# Nanobody mutants against SepF

The target is the archaeal cell division protein SepF.

Target sequence: MFGFFSRKKEEENEKENKEKETEEFQRENKEIIALSVSSKEDLKEALDEFKKGIPTLIGLQGFKKNGLGTTKSLVEELLSFTKKRRGNILGVGKDYLLLTPEHYTLRVQEF

Starting nanobody (both chains are numbered sequentially): DVQLVESGGGLVQAGGSLRLSCAASGFTSFVLIMYWGRQAPGKGREWVSGIDLIGDTTAYASSVKGRFTISRDNAKNTLYLQMNNLKPEDTALYYCVKWVLRRGPNGVLTEPYDYWGQGTQVTVSS

Structure prediction before any mutation:
């Protein structure tokens, strides 16, 4: 009798632990914003969203309206700002950059 | 990783033409801009012409505008410089450069970096 109840209690505890692990799933609503950058004003808008802790996908196709010096300057400003806030940058295709805030971890697999 | 190989240099008479090529290989960099630079004997490096790889936007130094044309072939990952109406002051070592965002070990882009080719000599005689 005593050994039987002890085993049953262990099985119930294992069930409760599985249920608690499921309940730990986070339900917070999160944003990712995507926008194009072709000017310093567009860069400011993108960095303002990133500063709020929002992952930001930046399209670079608008750079065709800029001179090469402006393109370098905008990209360098973007890199400096992101690094200063301890974020990361991932290239997506040939003309997108994904900025991730400090508390995000990027896991990149070959694609 | 990234390798840049220039070709097409040589000796040419003033008023003549040459076409430079820069073949690029390597698949790990995020390339934004490619350009041609040159260095004449005893002088500093001079930017000549560049192209962004997203919008095909080109730019030229004032000393070559109207005479030189930059272009690229994305399928072959090759940069070109068509040089017309060459002048003795165009004599220099011409090199191609890729301005890239380097990939770190986890694939995350890091600081910008210039990859340089070895150069190809262009000599314009009077």
């Amino acid at each position: 009798m005593f050994g039987f109840f002890s085993r049953k209690k262990e099985e119930e505890n294992e069930k409760e632990n599985k249920e608690k692990e499921t309940e730990e799933f986070q339900r917070e609503n999160k944003e990712i914003i995507a926008l194009s950058v072709s000017s310093k004003e567009d860069l400011k808008e993108a960095l303002d969203e990133f500063k709020k802790g929002i992952p930001t996908l930046i399209g670079l196709q608008g750079f065709k309206k800029n001179g090469l010096g402006t393109t370098k300057s905008l990209v360098e400003e973007l890199l400096s700002f992101t690094k200063k806030r301890r974020g990361n940058i991932l290239g997506v295709g040939k003309d997108y950059l994904l900025l991730t805030p400090e508390h995000y971890t990027l896991r990149v697999q070959e694609f | 990783d990234v390798q840049l190989v220039e070709s097409g240099g040589g000796l040419v008479q003033a008023g003549g033409s040459l076409r430079l090529s820069c073949a690029a290989s390597g698949f790990t960099s995020f390339v934004l801009i490619m350009y041609w630079g040159r260095q004449a004997p005893g002088k500093g490096r001079e930017w000549v012409s560049g192209i962004d790889l997203i919008g095909d936007t080109t730019a030229y130094a004032s000393s070559v505008k109207g005479r030189f044309t930059i272009s690229r072939d994305n399928a072959k990952n090759t940069l070109y410089l068509q040089m017309n109406n060459l002048k003795p002051e165009d004599t220099a070592l011409y090199y191609c450069v890729k301005w890239v965002l380097r990939r770190g070990p986890n694939g995350v882009l890091t600081e910008p970096y210039d990859y340089w080719g070895q150069g190809t000599q262009v000599t314009v005689s009077s």

All structures and binding effects here are computed rather than measured, and they could be mistaken.

## CDR3 at the target's strand

Taken alone, the V108Q mutant is predicted to bind SepF more tightly than the starting design. The binder's Val108, in CDR3, lies against target Asn88 and Leu106, whereas glutamine keeps only Asn88. A polar amide may suit that polar neighbour, although no new hydrogen bond appears to explain the gain. This mutant becomes the parent, the best design so far, on which further changes are made.

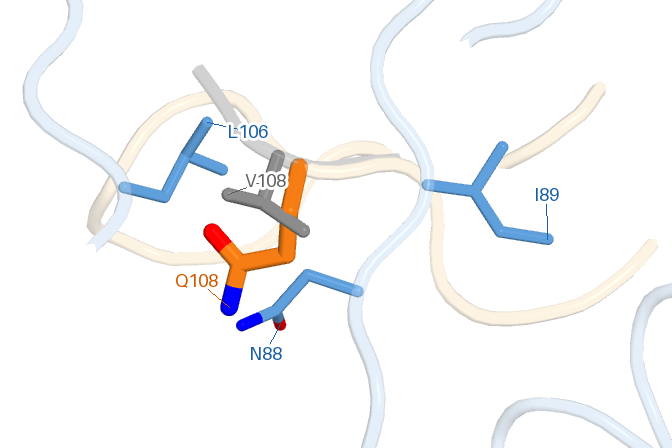
V108Q near target Asn88, Ile89 and Leu106, with the old side chain gray, the new one orange and target residues blue. Throughout, dashed lines are the polar contacts of just the one model drawn; the description keeps to bonds found in a majority of the models.

## CDR1 and CDR3 around the target's helices

The model suggests that L32M+T110Q leaves affinity lower than the parent's. In CDR1, methionine rests on target Val75 just as leucine does. In CDR3, glutamine only grazes target Leu79, like the threonine it replaces. The contacts do not explain the drop, neither change can be singled out, and both are discarded.

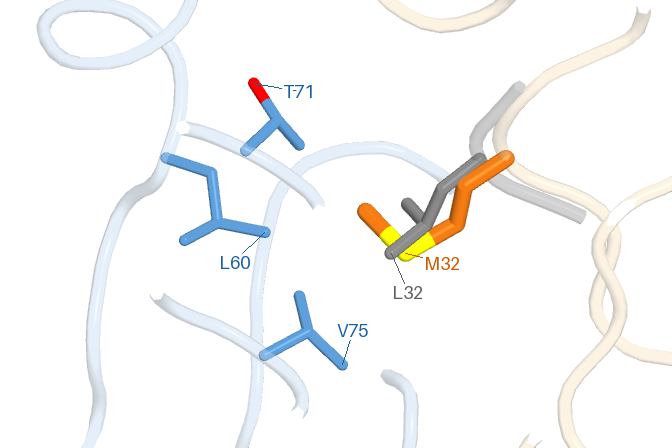
L32M with target Leu60, Thr71 and Val75.

What L32F produces in the model is essentially unaltered binding. The larger ring extends the binder's reach from target Val75 to Leu60 and Leu97. Binder Asp52 gains a hydrogen bond to target Thr71, and binder Thr57 moves its hydrogen bond from the backbone of target Lys64 to that of Asn66. The hydrophobic patch seems to have room for an aromatic side chain, but with no net benefit the parent keeps its leucine.

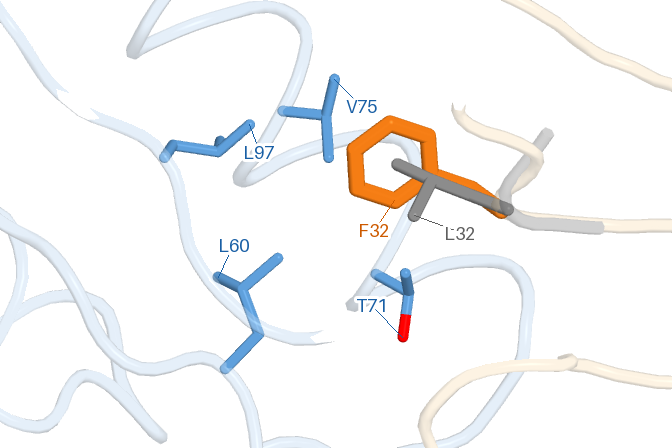
L32F with target Leu60, Thr71, Val75 and Leu97.

The F30Y mutant is expected to bind about as tightly as the parent. The binder's Phe30, in CDR1, covers target Leu60, Gly91, Lys94 and Leu97. Tyrosine keeps the last three and hydrogen-bonds to the backbone of target Gly93, Lys94 and Tyr96. It gives up Leu60, however, and binder Ile33 loses target Leu68. The polar gains perhaps just offset the lost packing, and Phe30 stays.

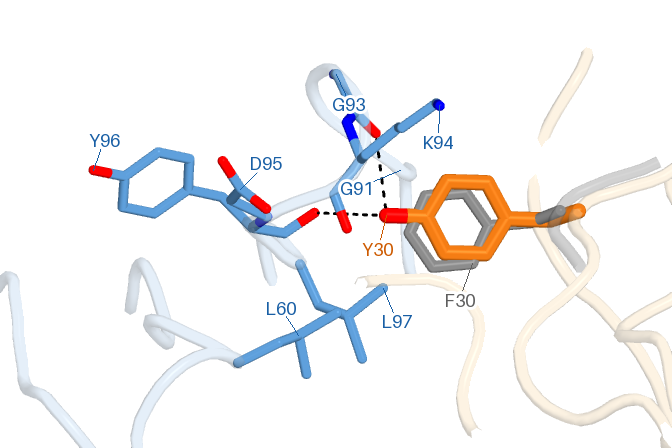
F30Y with target Leu60, Gly91, Gly93, Lys94, Asp95, Tyr96 and Leu97.

The model suggests that I33S+W99Y leaves affinity far lower than before. In the parent, Ile33 of CDR1 sits against target Leu68 and Lys72, while Trp99 of CDR3 spans Lys72, Val75 and Glu76. Serine hardly reaches Lys72. Tyrosine keeps Lys72 and hydrogen-bonds to Glu76, but loses Val75. Binder Phe30 also leaves target Leu60, and Thr57 loses its bond to Lys64. Stripping nonpolar surface from one helix face is the likely cost, though the share of each change is unknown. Neither is kept.

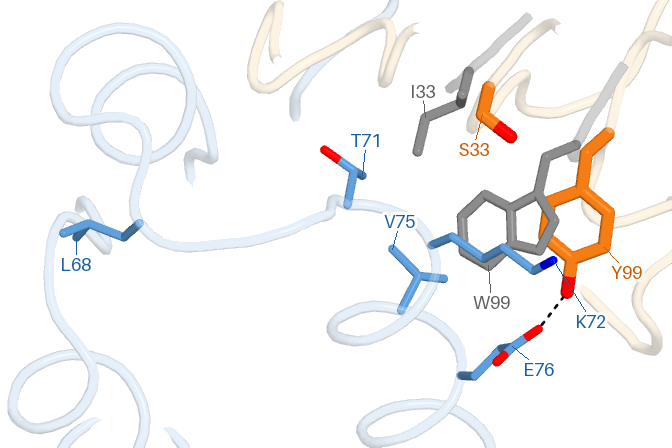
I33S+W99Y with target Leu68, Thr71, Lys72, Val75 and Glu76.

What T110V produces is much the same predicted binding. Valine has threonine's shape without the hydroxyl, and it too only brushes target Leu79. Binder Asp52 slips off target Leu68 at no evident cost. The hydroxyl appears dispensable, but the parent is retained.

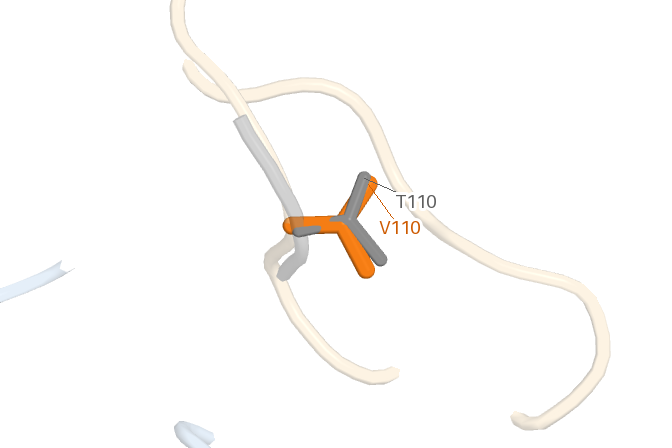
T110V, with no target residue near enough to be drawn.

Taken alone, the W99G mutant is predicted to bind far less tightly than the parent. Glycine removes the whole indole that lies across target Lys72, Val75 and Glu76, and the model can no longer place the binder reliably. Tryptophan's broad ring probably anchors the complex by covering the valine and the aliphatic stems of its charged neighbours. Glycine may also loosen CDR3 itself. Trp99 stays.

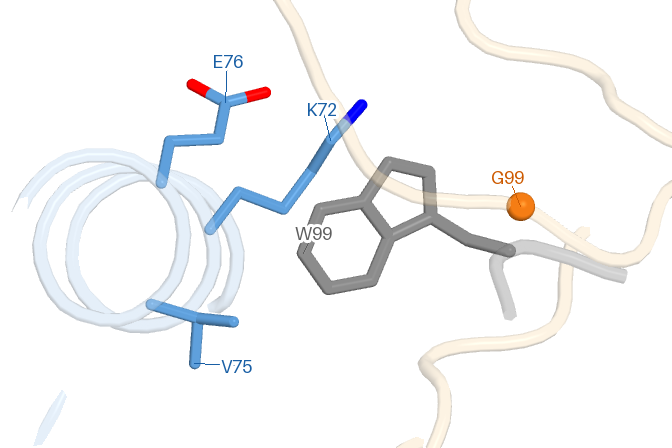
W99G laid onto the parent's pose, with target Lys72, Val75 and Glu76.

The model suggests that L32G leaves affinity far below the parent's. Without a side chain, binder position 32 loses target Val75 and finds no stable partner. Binder Phe30 and Ile54 both come away from target Leu60, and Thr57 loses its bond to the Lys64 backbone. New contacts form with target Lys94 and Glu76 but apparently cannot compensate. Since leucine and phenylalanine both serve here, the position seems to need hydrophobic bulk, and the change is dropped.

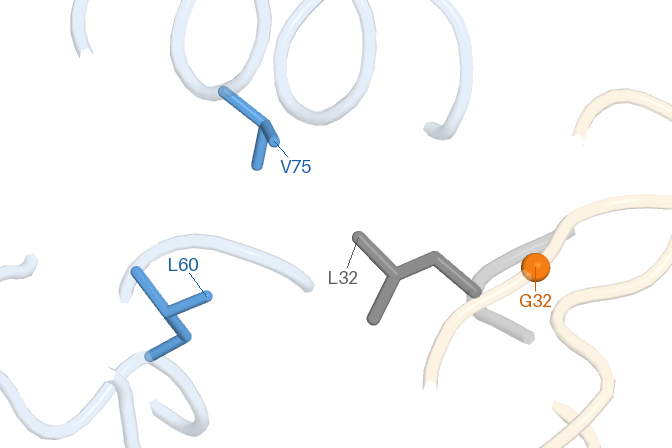
L32G with target Leu60 and Val75.

What I33L produces, by prediction, is weaker binding. Leucine keeps the contact with target Lys72 but loses Leu68. The two isomers are similarly hydrophobic, so shape is the likely difference: isoleucine branches nearer the backbone and seems better placed to touch both turns of the helix. Ile33 remains.

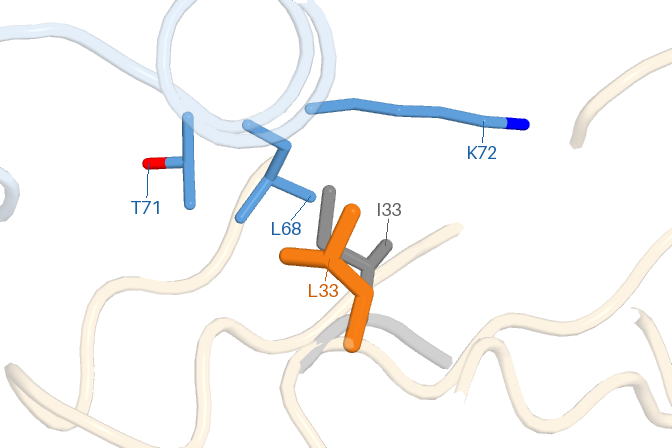
I33L with target Leu68, Thr71 and Lys72.

The T110L mutant is predicted to bind less tightly than the parent. Leucine, like threonine, scarcely meets target Leu79. Elsewhere, binder Asp52 gains a hydrogen bond to target Thr71 while Phe30 loses Leu60. The local contact explains little, but threonine and valine both branch at the beta carbon and leucine does not, which could matter to the shape of CDR3. The change is not kept.

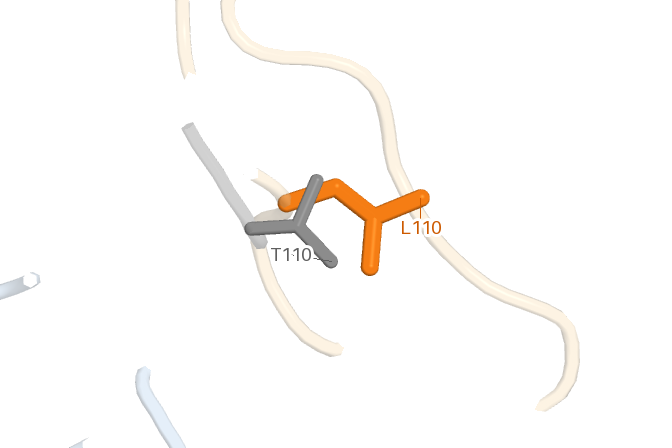
T110L, with no target residue close enough to show.

## CDR2 and CDR3 along the helix

The model suggests that A59L+L101I leaves affinity lower than before. In CDR2, leucine adds target Gly67 to alanine's contact with Leu68. In CDR3, isoleucine at 101 touches target Leu79 instead of Val75, and binder Phe30 again loses Leu60. Either crowding near Gly67 or the lost grip on Val75 could be responsible. Both changes are set aside.

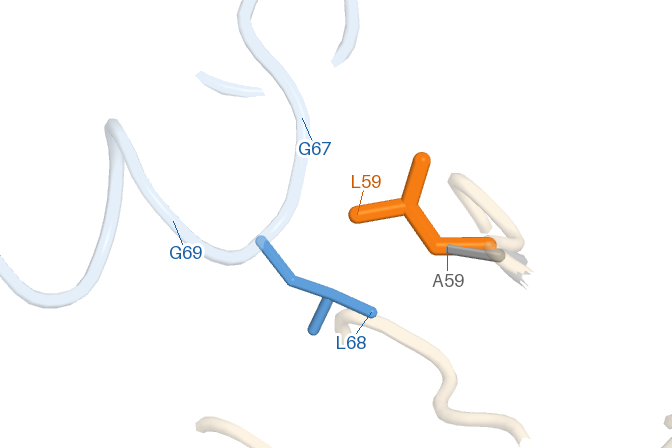
A59L with target Gly67, Leu68 and Gly69.

What P112I produces is weaker predicted binding. The binder's Pro112, in CDR3, rests on target Leu79, and isoleucine touches Glu76 as well. More contact is not necessarily favourable: a bulky nonpolar group beside a carboxylate may crowd it or shield it from water. The parent stands.

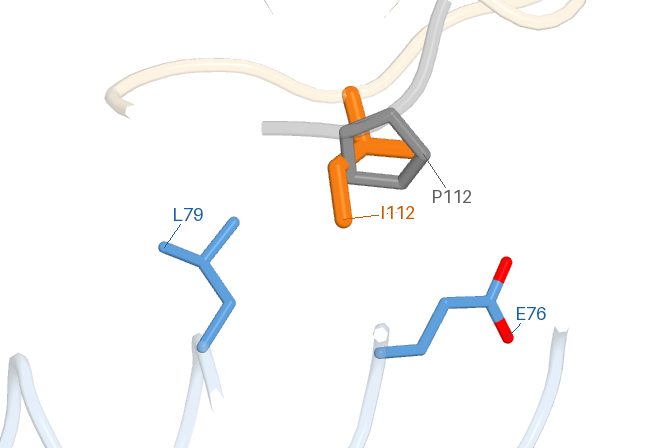
P112I with target Glu76 and Leu79.

## CDR3 at the rim of the interface

The N106F+Q108F mutant is expected to bind less tightly than the parent. Binder Asn106 only skims the target's Val108, and phenylalanine there finds no lasting contact. At binder position 108, glutamine's packing against target Asn88 gives way to glancing contacts with Asn88, Thr105 and Leu106. Binder Asp52 engages target Thr71, but Phe30 loses Leu60, and binder Arg72 approaches the likewise positive target Lys94. Neither ring seems to find a pocket, and neither is carried forward.

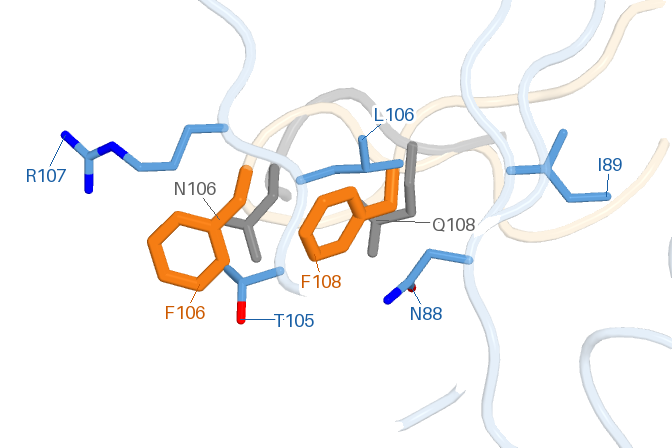
N106F+Q108F with target Asn88, Ile89, Thr105, Leu106 and Arg107.

The model suggests that T110I leaves affinity about where it was. The faint contact with target Leu79 is unchanged. Isoleucine and valine are tolerated here, while leucine, and glutamine paired with L32M, fare worse. That pattern fits a preference for beta-branching in the loop more than any need to touch the target. Thr110 stays.

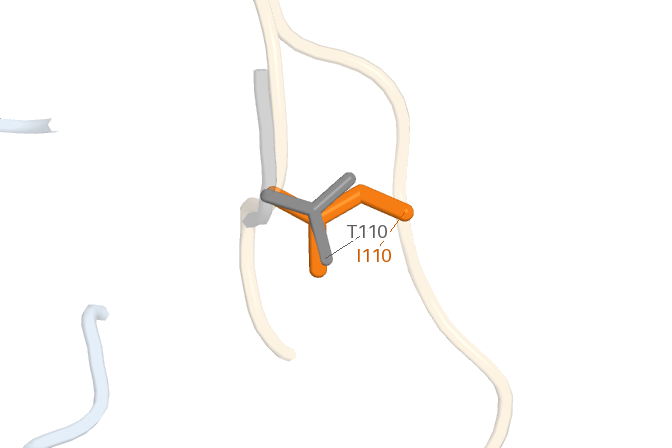
T110I, with no target residue within drawing range.

## The CDR loops around target Thr71 and Leu79

What L32F+D52V produces in the model is tighter binding. Where leucine touches only target Val75, Phe32 now meets Leu60, Phe63, Thr71 and Val75. In CDR2, Val52 keeps aspartate's contact with target Leu68 and adds Thr71. Binder Ile33 also reaches Thr71, while Ala59 loses Leu68. Because L32F alone is neutral, the gain appears to need D52V, either by itself or together with the ring. Removing a charge from beside Leu68 plausibly lets a continuous hydrophobic patch form. The double mutant becomes the parent.

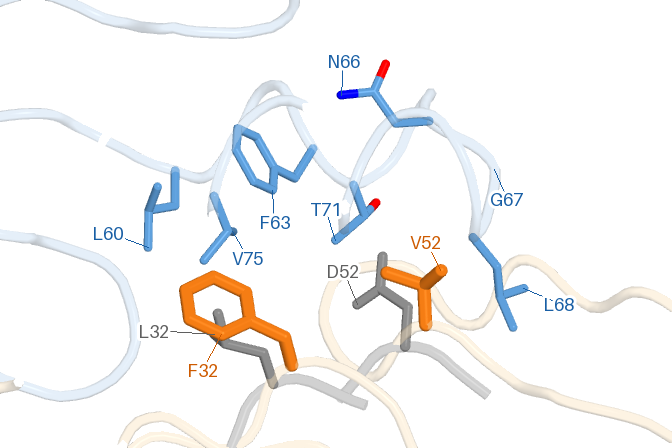
L32F+D52V with target Leu60, Phe63, Asn66, Gly67, Leu68, Thr71 and Val75.

The V52T+L109E mutant is predicted to bind less tightly than this new parent. Threonine at 52 keeps target Leu68 but loses Thr71, and binder Phe32 trades Phe63 for Leu97. The binder's Leu109, in CDR3, lies against target Ile89 and shares a backbone hydrogen bond with it. Glutamate loses both interactions and only grazes target Lys83. Binder Gln108 gains a backbone hydrogen bond to target Asn88 and Thr110 settles on Leu79, apparently too little to compensate. Both changes put polar groups at nonpolar contacts, so either may be at fault, and neither is kept.

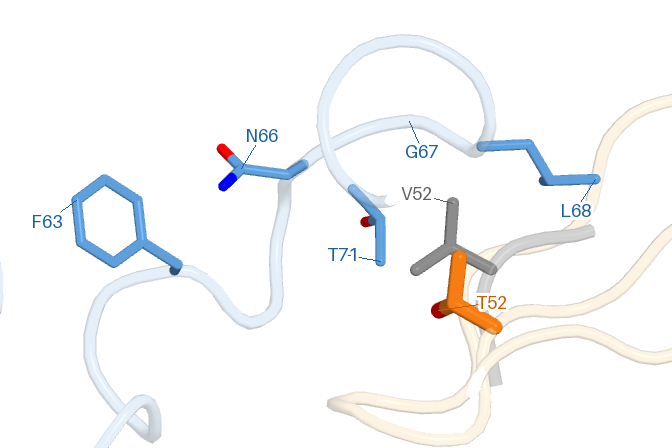
V52T with target Phe63, Asn66, Gly67, Leu68 and Thr71.

The model suggests that P112A leaves affinity higher than before. Alanine only just reaches target Leu79, which proline presses against, so added contact cannot explain the gain. Given the poorer result with isoleucine, a small side chain may relieve crowding, or losing the proline ring may let CDR3 settle. The change is kept.

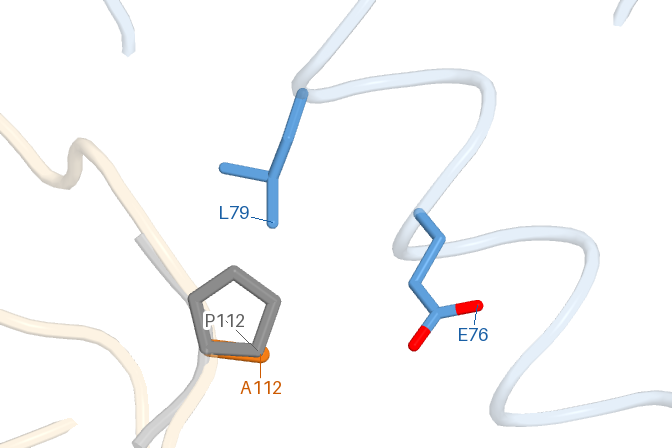
P112A with target Glu76 and Leu79.

## What SepF wants from a binder

The best design overall is L32F+D52V+V108Q+P112A. It is predicted to bind far better than the starting nanobody, and its interface is modelled with confidence.

Final sequence: DVQLVESGGGLVQAGGSLRLSCAASGFTSFVFIMYWGRQAPGKGREWVSGIVLIGDTTAYASSVKGRFTISRDNAKNTLYLQMNNLKPEDTALYYCVKWVLRRGPNGQLTEAYDYWGQGTQVTVSS

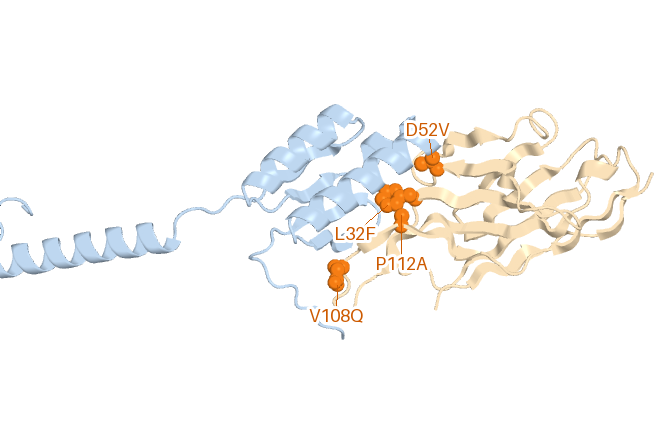
The whole final complex, with the target pale blue, the binder pale orange and the side chains that differ from the start as orange spheres.

The predictions favour a well-fitted hydrophobic surface against the target's helices. Binder Trp99 spans target Lys72, Val75 and Glu76, with Leu101 also on Val75. Position 32 needs nonpolar bulk, and phenylalanine does best when paired with Val52. These two and Ile33 surround target Thr71. Binder Phe30, where tyrosine also serves, covers target Leu60, Gly91, Lys94 and Leu97. In CDR2, Ile54 meets target Leu60, Phe63 and Lys64, and Thr57 hydrogen-bonds to the backbone of Lys64 and Asn66.

Toward the rim, the predictions favour keeping binder Leu109 paired with target Ile89, a polar glutamine at 108 beside target Asn88, a beta-branched residue at 110 and a small one at 112. They argue against glycine at 32 or 99, leucine at 33 or 110, and isoleucine at 112. Less certainly, since these changes come only in pairs, they also disfavour polar side chains at 33, 52 and 109 and aromatic rings at 106 and 108.